The target is a DUF2288 domain-containing protein from Gammaproteobacteria.

Target sequence: MKNKTDQWHTLHAETASIEWKDLERFFARGNLLRVSSELDLVDAAVEIANDNKPVIEQWIAENRLSAVSNKEALLWSKGDSNLWSVIVLPWILVQQRKGAR

Starting nanobody (VHH), numbered sequentially along the chain: QVQLVESGGGLVQPGGSLRLSCAASGFTSDDDYLNWVRQPPGKGLEWVSAINWDGSSTYYADSVEGRFTIIRDNDKKMVYLQMTSLKTEDTAVYYCARVGEEIKWDLEPQFDPEGQGTQVTVSS

In silico complex, binder last:
């Protein structure tokens, strides 16, 4: 049985910067989850991968986890948005970060 | 608030063609992605195709790629699905839809169909 520390390192290694063009098809299909800058993206990925419903429901209520809106998709398509992503099937988690790279 | 009205369905033989239409009214957004989704008999919604706001990007499910073409005319607020080489497995009610903006954690990704859909039946 894989512990959360091993899982965290696996998900961290799979986390990458990404361009909107490479996310667009998944947005169109409804597969994106927006992760607020208030959360560590990999920490969020771990909780989602373990189906930690109480934490996830709290984050949704606090708007720390949400769908990507059509307005956000348009804004991200128009500029350098500094997006980072990690896959936790069936989702792709996406987070806008400040700063380059 | 979203009003999407589908039309153009019908009965065709395998190998035939149809063009579905989706008229958008009651909302302003040239900046929405629009989708075709379908519901085969006794099954859930299946994503078919998507087009971005200006038509510069189009996407297709593997099962329809090469046979279906999604087209957008923002001046007329229309989206079309040109279907060719139709197969019996394409039989479904077809809807146009926006991506849903609400999530419930345990649900599949959601689309926001507003219309009644249009029936496509492919049968010999």
């Amino acid at each position: 049985m894989k512990n959360k520390t091993d899982q965290w390192h696996t998900l961290h290694a799979e986390t990458a910067s990404i361009e909107w063009k490479d996310l667009e098809r998944f947005f169109a299909r409804g597969n994106l989850l927006r992760v607020s800058s208030e959360l560590d993206l990999v920490d969020a990925a771990v909780e989602i991968a373990n189906d930690n419903k109480p934490v996830i429901e709290q984050w949704i209520a606090e708007n720390r986890l949400s769908a990507v809106s059509n307005k956000e998709a348009l804004l991200w398509s128009k500029g350098d948005s500094n997006l980072w992503s990690v896959i936790v099937l069936p989702w792709i988690l996406v987070q806008q970060r400040k700063g380059a790279r | 608030q979203v009003q999407l009205v589908e039309s153009g369905g019908g009965l065709v033989q395998p190998g035939g063609s149809l063009r579905l239409s989706c008229a958008a009214s009651g909302f302003t957004s040239d900046d929405d992605y629009l989708n075709w989704v379908r519901q085969p008999p006794g099954k859930g919604l299946e994503w078919v195709s998507a087009i971005n706001w200006d038509g510069s990007s189009t996407y297709y499910a593997d099962s329809v790629e090469g046979r279906f073409t999604i087209i957008r005319d923002n001046d007329k607020k229309m989206v079309y699905l040109q279907m060719t080489s139709l197969k019996t497995e394409d039989t479904a009610v077809y809807y146009c839809a926006r991506v849903g903006e609400e999530i419930k954690w345990d649900l599949e990704p959601q689309f926001d169909p507003e219309g009644q859909g249009t029936q496509v039946t492919v049968s010999s």

All structures and binding effects described here are computed, not measured.

## Variant 1: position 103

The binder mutation p.Ile103Phe leaves predicted binding essentially unchanged. Ile103 rests against target Leu33, Ile60, Ser66 and Ala67, and phenylalanine keeps these contacts while reaching target Trp91. The patch appears to accept either hydrophobic side chain, and the start remains the running best.

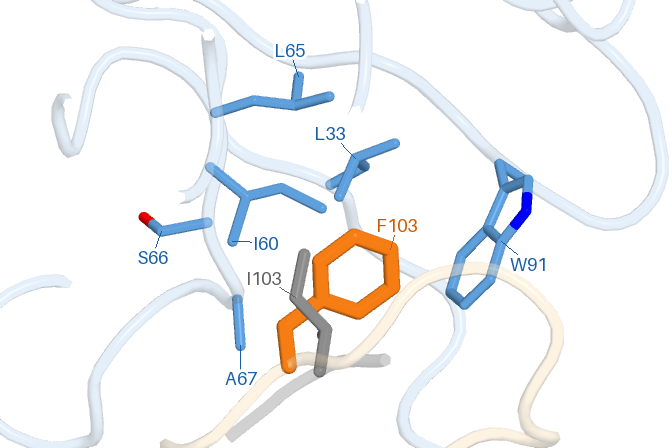
The p.Ile103Phe site, with the old side chain in gray, the new in orange, and target residues including Leu33, Ile60 and Trp91 in blue. Throughout, dashed lines are the polar contacts of just the one model drawn; the text follows the consensus of the predictions, so the two can differ.

## Variant 2: positions 100 and 101

The p.Gly100Leu/p.Glu101Val variant is a poorer predicted binder and is dropped. Position 100 only grazes target Ala67 either way. Val101 still touches target Ser69 but cannot make the glutamate's hydrogen bonds to target Asn70. That loss may explain the decline, although binder Ile103 and Trp105 also lose contacts.

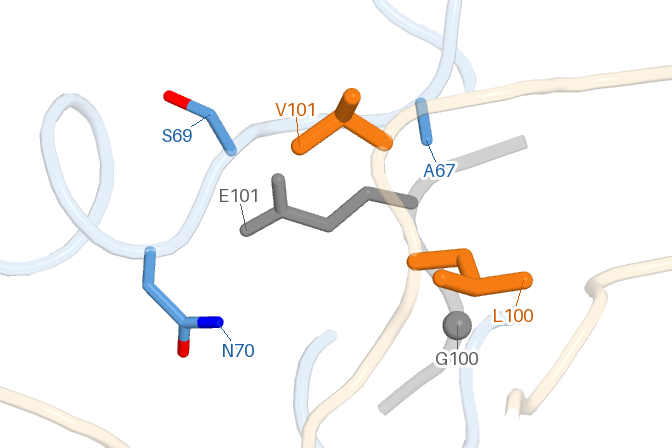
The p.Gly100Leu/p.Glu101Val sites with target Ala67, Ser69 and Asn70.

## Variant 3: position 33

Introducing p.Tyr33Asn is predicted to weaken binding greatly, so the start is retained. Tyr33 hydrogen-bonds to target Trp20 and Glu24 and lies against Glu24, Phe27 and Ala73. The variant cannot be placed reliably on the target, perhaps because a small polar amide covers Phe27 poorly.

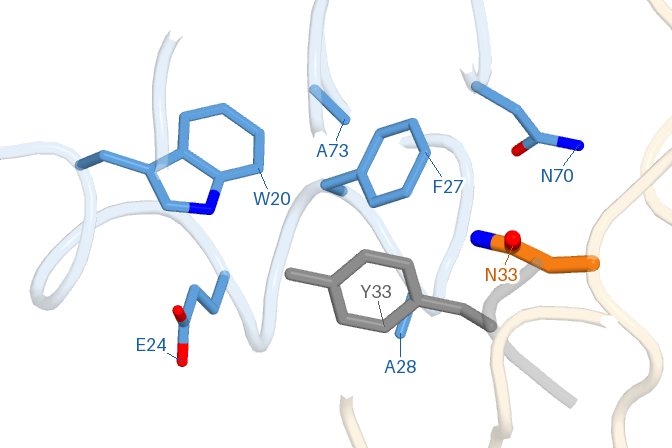
The p.Tyr33Asn site with target Trp20, Glu24 and Phe27.

## Variant 4: position 33

Introducing p.Tyr33Leu is predicted to strengthen binding greatly, and this variant becomes the running best. Leucine gives up the tyrosine's hydrogen bonds but sits against target Glu24, Phe27 and now Ala28. Binder Asn52 gains a hydrogen bond to target Glu24, and binder Trp53 reaches target Ala73. A smaller hydrophobic side chain may let these neighbors settle against the target helices.

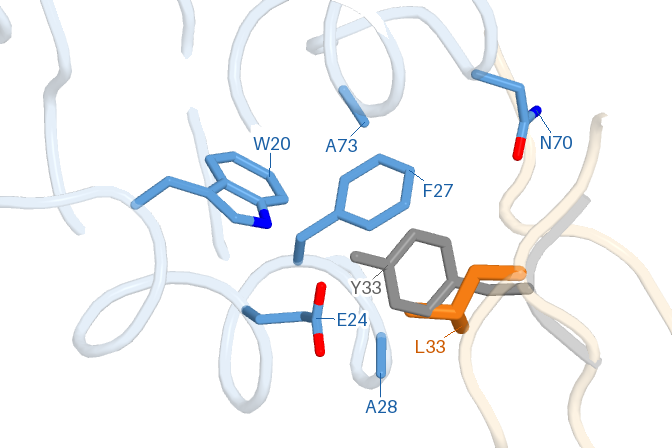
The p.Tyr33Leu site with target Glu24, Phe27 and Ala28.

## Variant 5: positions 99 and 102

With p.Val99Asp/p.Glu102Met, the nanobody is far less likely to bind, by the model, and neither mutation is kept. Val99 covers target Phe27 and Ala28, whereas Glu102 hardly reaches target Ala67. No dependable complex emerges for the variant. A charge against that nonpolar patch is the likelier cause, though the mutations are not separated.

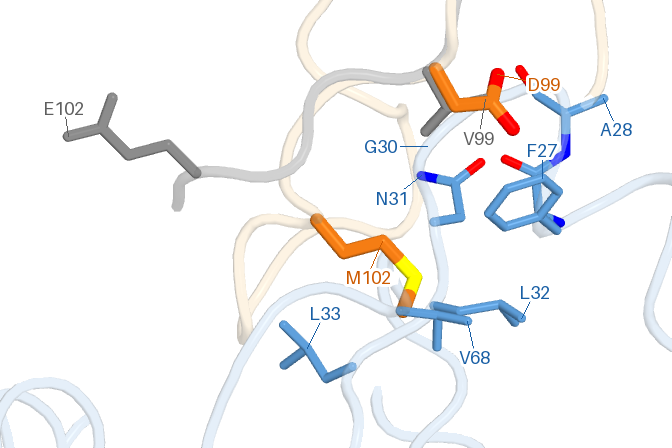
The p.Val99Asp/p.Glu102Met variant laid onto the earlier pose, with target Phe27 and Ala28.

## Variant 6: positions 32, 53 and 105

The p.Asp32His/p.Trp53Tyr/p.Trp105Ala variant is a better predicted binder and becomes the running best. His32 lies against target Asn70, which aspartate only brushes. Tyr53 keeps target Leu74 and Ser77 but loses Trp20 and Ala73. Ala105 touches target Glu57, giving up the tryptophan's hydrogen bond to target Asp51 and contact with Ile56.

Meanwhile, binder Ile103 gains target Leu65, and binder Leu107 gains target Ile56. Less bulk at 105 may let this loop fit more closely, but no single mutation can be credited.

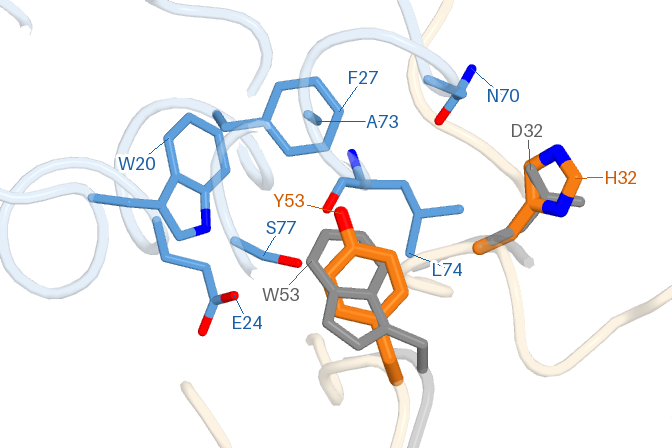
The p.Asp32His/p.Trp53Tyr sites with target Asn70, Leu74 and Ser77.

## Variant 7: position 104

Predicted binding after p.Lys104Ser is about the same, and lysine stays. Both side chains only skim target Ile60. Binder Asp106 gains a salt bridge to target Lys53 while binder Glu101 loses packing against target Asn70, with no evident net benefit.

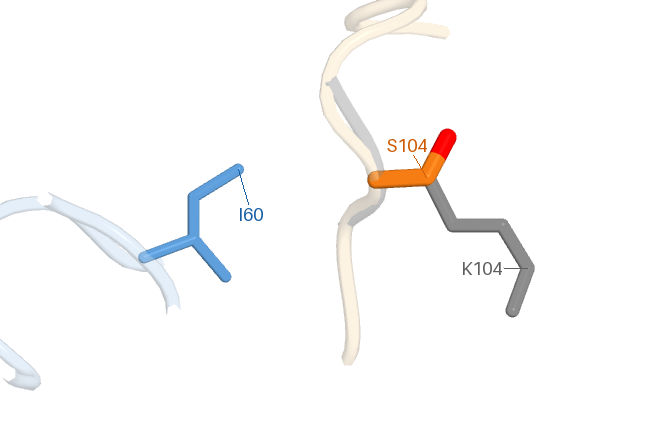
The p.Lys104Ser site with target Ile60.

## Variant 8: position 109

The p.Pro109Trp variant is a comparable predicted binder and is not adopted. Proline meets target loop residues Gly30 and strand residue Trp91, while tryptophan meets only Gly30. This particular Trp91 contact appears dispensable.

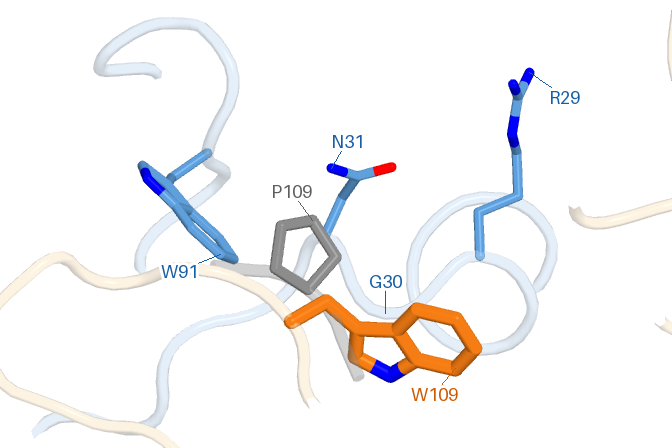
The p.Pro109Trp site with target Gly30 and Trp91.

## Variant 9: position 105

The mutation p.Ala105Tyr is predicted to leave binding much as it is, so alanine remains. Either residue touches target Glu57, and the ring finds no additional partner. Binder Ile103 loses target Leu65 and binder Leu107 loses target Ile48, apparently at little cost.

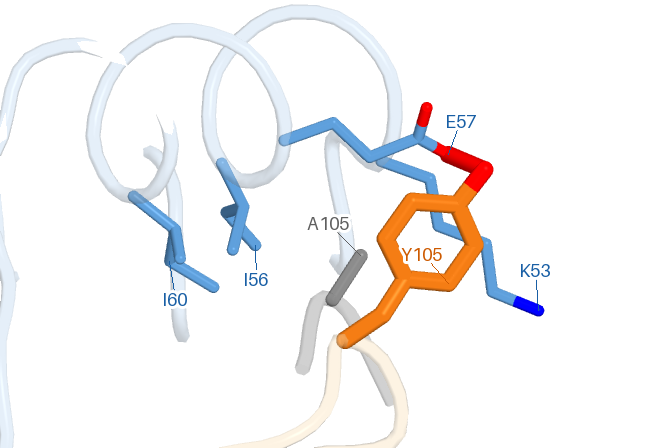
The p.Ala105Tyr site with target Ile56 and Glu57.

## Variant 10: positions 59 and 107

Together, p.Tyr59Lys/p.Leu107Val are predicted to weaken binding sharply and are discarded. Tyr59 hydrogen-bonds to target Glu24 and lies along Arg25, while Leu107 nestles among target Leu33, Ile48, Ile56 and Trp91. The variant's placement is uncertain. Lysine may be repelled by Arg25, and valine may be too short for the hydrophobic cluster.

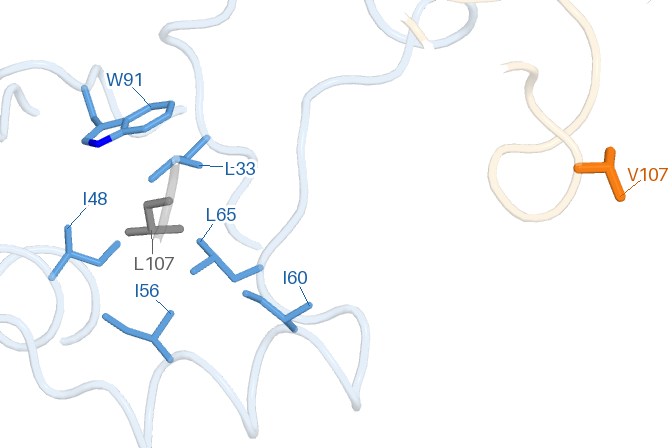
The p.Leu107Val site laid onto the earlier pose, with target Leu33, Ile48, Ile56 and Trp91.

## Variant 11: positions 32, 101 and 105

The p.His32Ser/p.Glu101Leu/p.Ala105Asn variant is a much poorer predicted binder and is set aside. Ser32 scarcely reaches target Asn70, and Leu101 loses the glutamate's packing and hydrogen bonds there. Asn105 adds a hydrogen bond to target Glu57, but binder Asp31 and Ile103 shed contacts. As in variant 2, a looser hold on Asn70 is a plausible cause that is not tested alone.

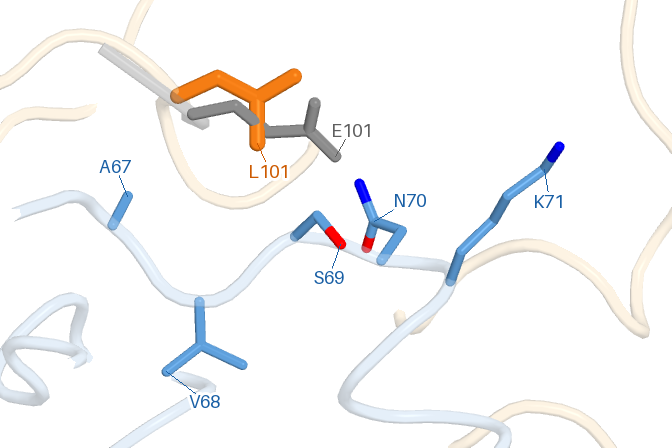
The p.Glu101Leu site with target Ser69 and Asn70.

## Variant 12: position 108

With p.Glu108Lys, the nanobody is about as likely to bind, by the model, and glutamate is retained. Both residues make only marginal contact with target Trp91, which may be why reversing the charge matters little.

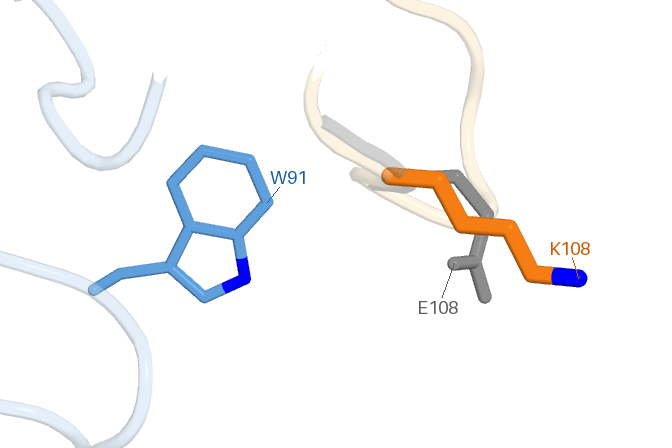
The p.Glu108Lys site with target Trp91.

## Variant 13: position 33

The binder mutation p.Leu33Met has no appreciable effect on predicted binding, and leucine stays. Methionine preserves the contacts with target Glu24, Phe27 and Ala28. Taken with variants 3 and 4, this suggests that the helix face prefers a medium-sized hydrophobic side chain.

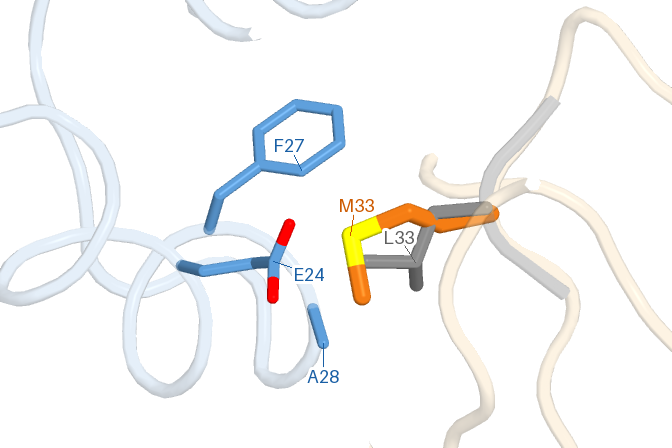
The p.Leu33Met site with target Glu24, Phe27 and Ala28.

## Variant 14: positions 53 and 107

Combining p.Tyr53His/p.Leu107Trp gives a far poorer predicted binder, leaving the running best in place. His53 keeps target Leu74 but loses Ser77, and Trp107 exchanges target Ile48 for Leu65. Binder His32 shifts from target Asn70 to Glu24, Phe27 and Ala73, and binder Asn52 loses its hydrogen bond to Glu24. Either the smaller, more polar ring at 53 or the bulk at 107 could drive this rearrangement.

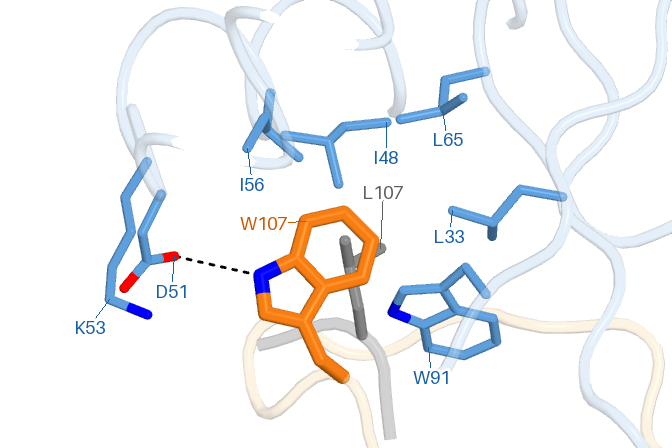
The p.Leu107Trp site with target Leu33, Ile48, Ile56, Leu65 and Trp91.

## Variant 15: positions 57 and 59

The p.Ser57Asn/p.Tyr59Arg variant is much less likely to bind, by the model, and is not carried forward. Ser57 only grazes target Glu24, whereas Tyr59 engages both Glu24 and Arg25. The variant has no reliable pose to inspect. As in variant 10, a positive charge replaces tyrosine beside target Arg25, a possible liability, although both variants carry a second mutation.

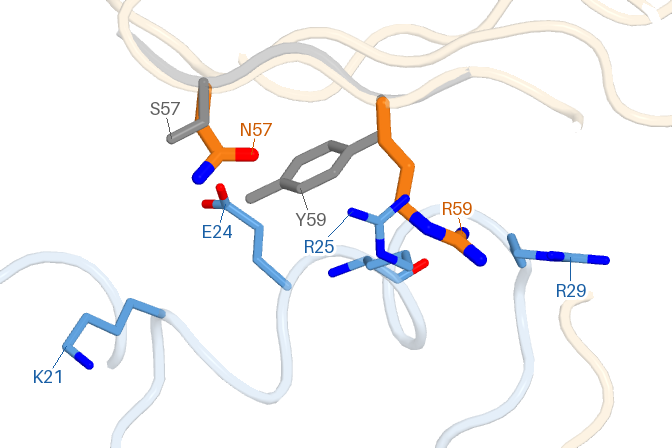
The p.Ser57Asn/p.Tyr59Arg variant laid onto the earlier pose, with target Glu24 and Arg25.

## Variant 16: positions 29 and 32

Together, p.Ser29Phe/p.His32Tyr are predicted to strengthen binding, and both enter the running best. Binder position 29 has no consistent target contact before or after, and Tyr32 rests on target Asn70 as histidine does. Binder Asn35 gains a hydrogen bond to the backbone of target Ala28. The benefit may be indirect, since the mutated residues' own contacts do not explain it.

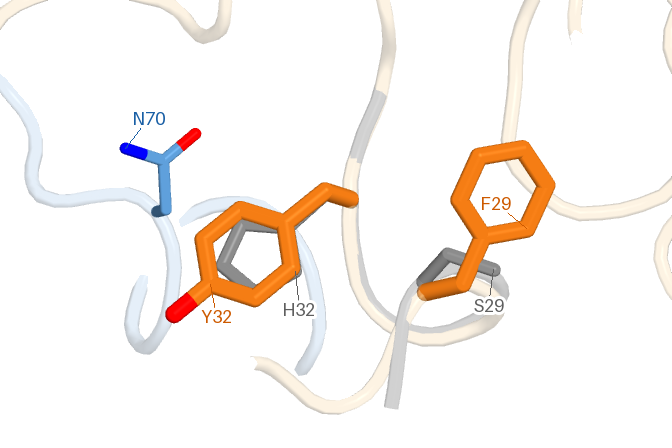
The p.Ser29Phe/p.His32Tyr sites with target Asn70.

## Variant 17: position 53

The p.Tyr53Phe variant is a similar predicted binder, so tyrosine is kept. Phenylalanine retains target Leu74 and Ser77 and adds Ala73. The ring, more than its hydroxyl, seems to matter against this helix.

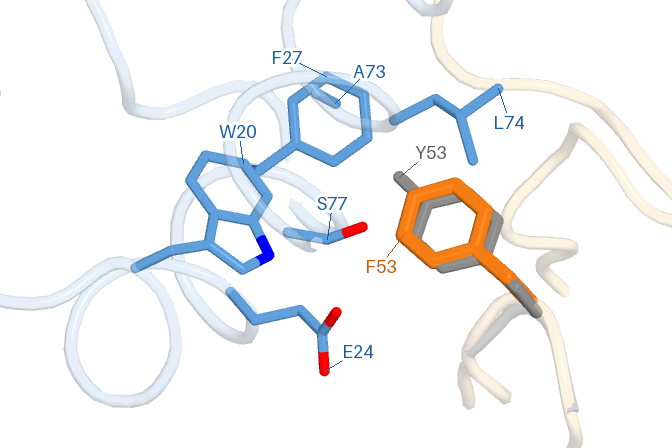
The p.Tyr53Phe site with target Ala73, Leu74 and Ser77.

## What the predictions favor

The overall best is variant 16, a far better predicted binder than the start, with a confidently modelled interface. Relative to the start, it carries p.Ser29Phe/p.Asp32Tyr/p.Tyr33Leu/p.Trp53Tyr/p.Trp105Ala.

Final sequence: QVQLVESGGGLVQPGGSLRLSCAASGFTFDDYLLNWVRQPPGKGLEWVSAINYDGSSTYYADSVEGRFTIIRDNDKKMVYLQMTSLKTEDTAVYYCARVGEEIKADLEPQFDPEGQGTQVTVSS

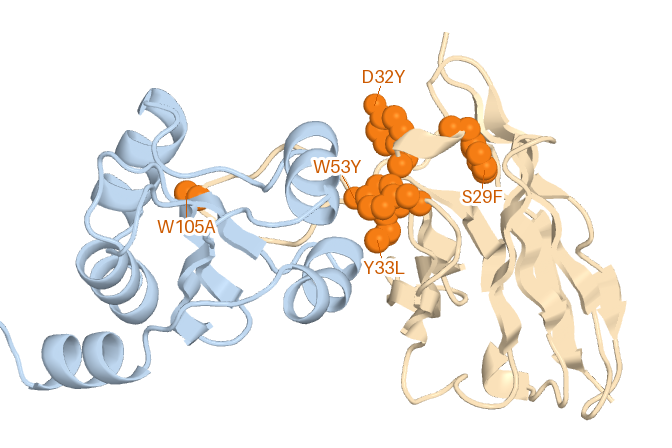
The whole final complex, with the target in pale blue, the binder in pale orange, and side chains that differ from the start as orange spheres.

The clearest predicted preference is for leucine or methionine at binder position 33, against target Glu24, Phe27 and Ala28. Tyrosine fares much worse there, and asparagine worse still. Single mutations also support tyrosine or phenylalanine at 53, against target Leu74, and isoleucine or phenylalanine at 103, against target Leu33 and Ile60. Binder positions 104, 105, 108 and 109 tolerate the single substitutions tried, without gain.

More tentatively, because the evidence comes from combined mutations, the predictions favor a ring at binder position 32 and a hydrogen-bonding glutamate at 101, both facing target Asn70. They also favor binder Tyr59 against target Glu24 and Arg25, nonpolar binder Val99 over target Phe27, and binder Leu107 in the target's hydrophobic cluster of Leu33, Ile56 and Trp91. They argue against a positive charge at 59, a negative charge at 99, a nonpolar residue at 101, and a shorter or much bulkier side chain at 107.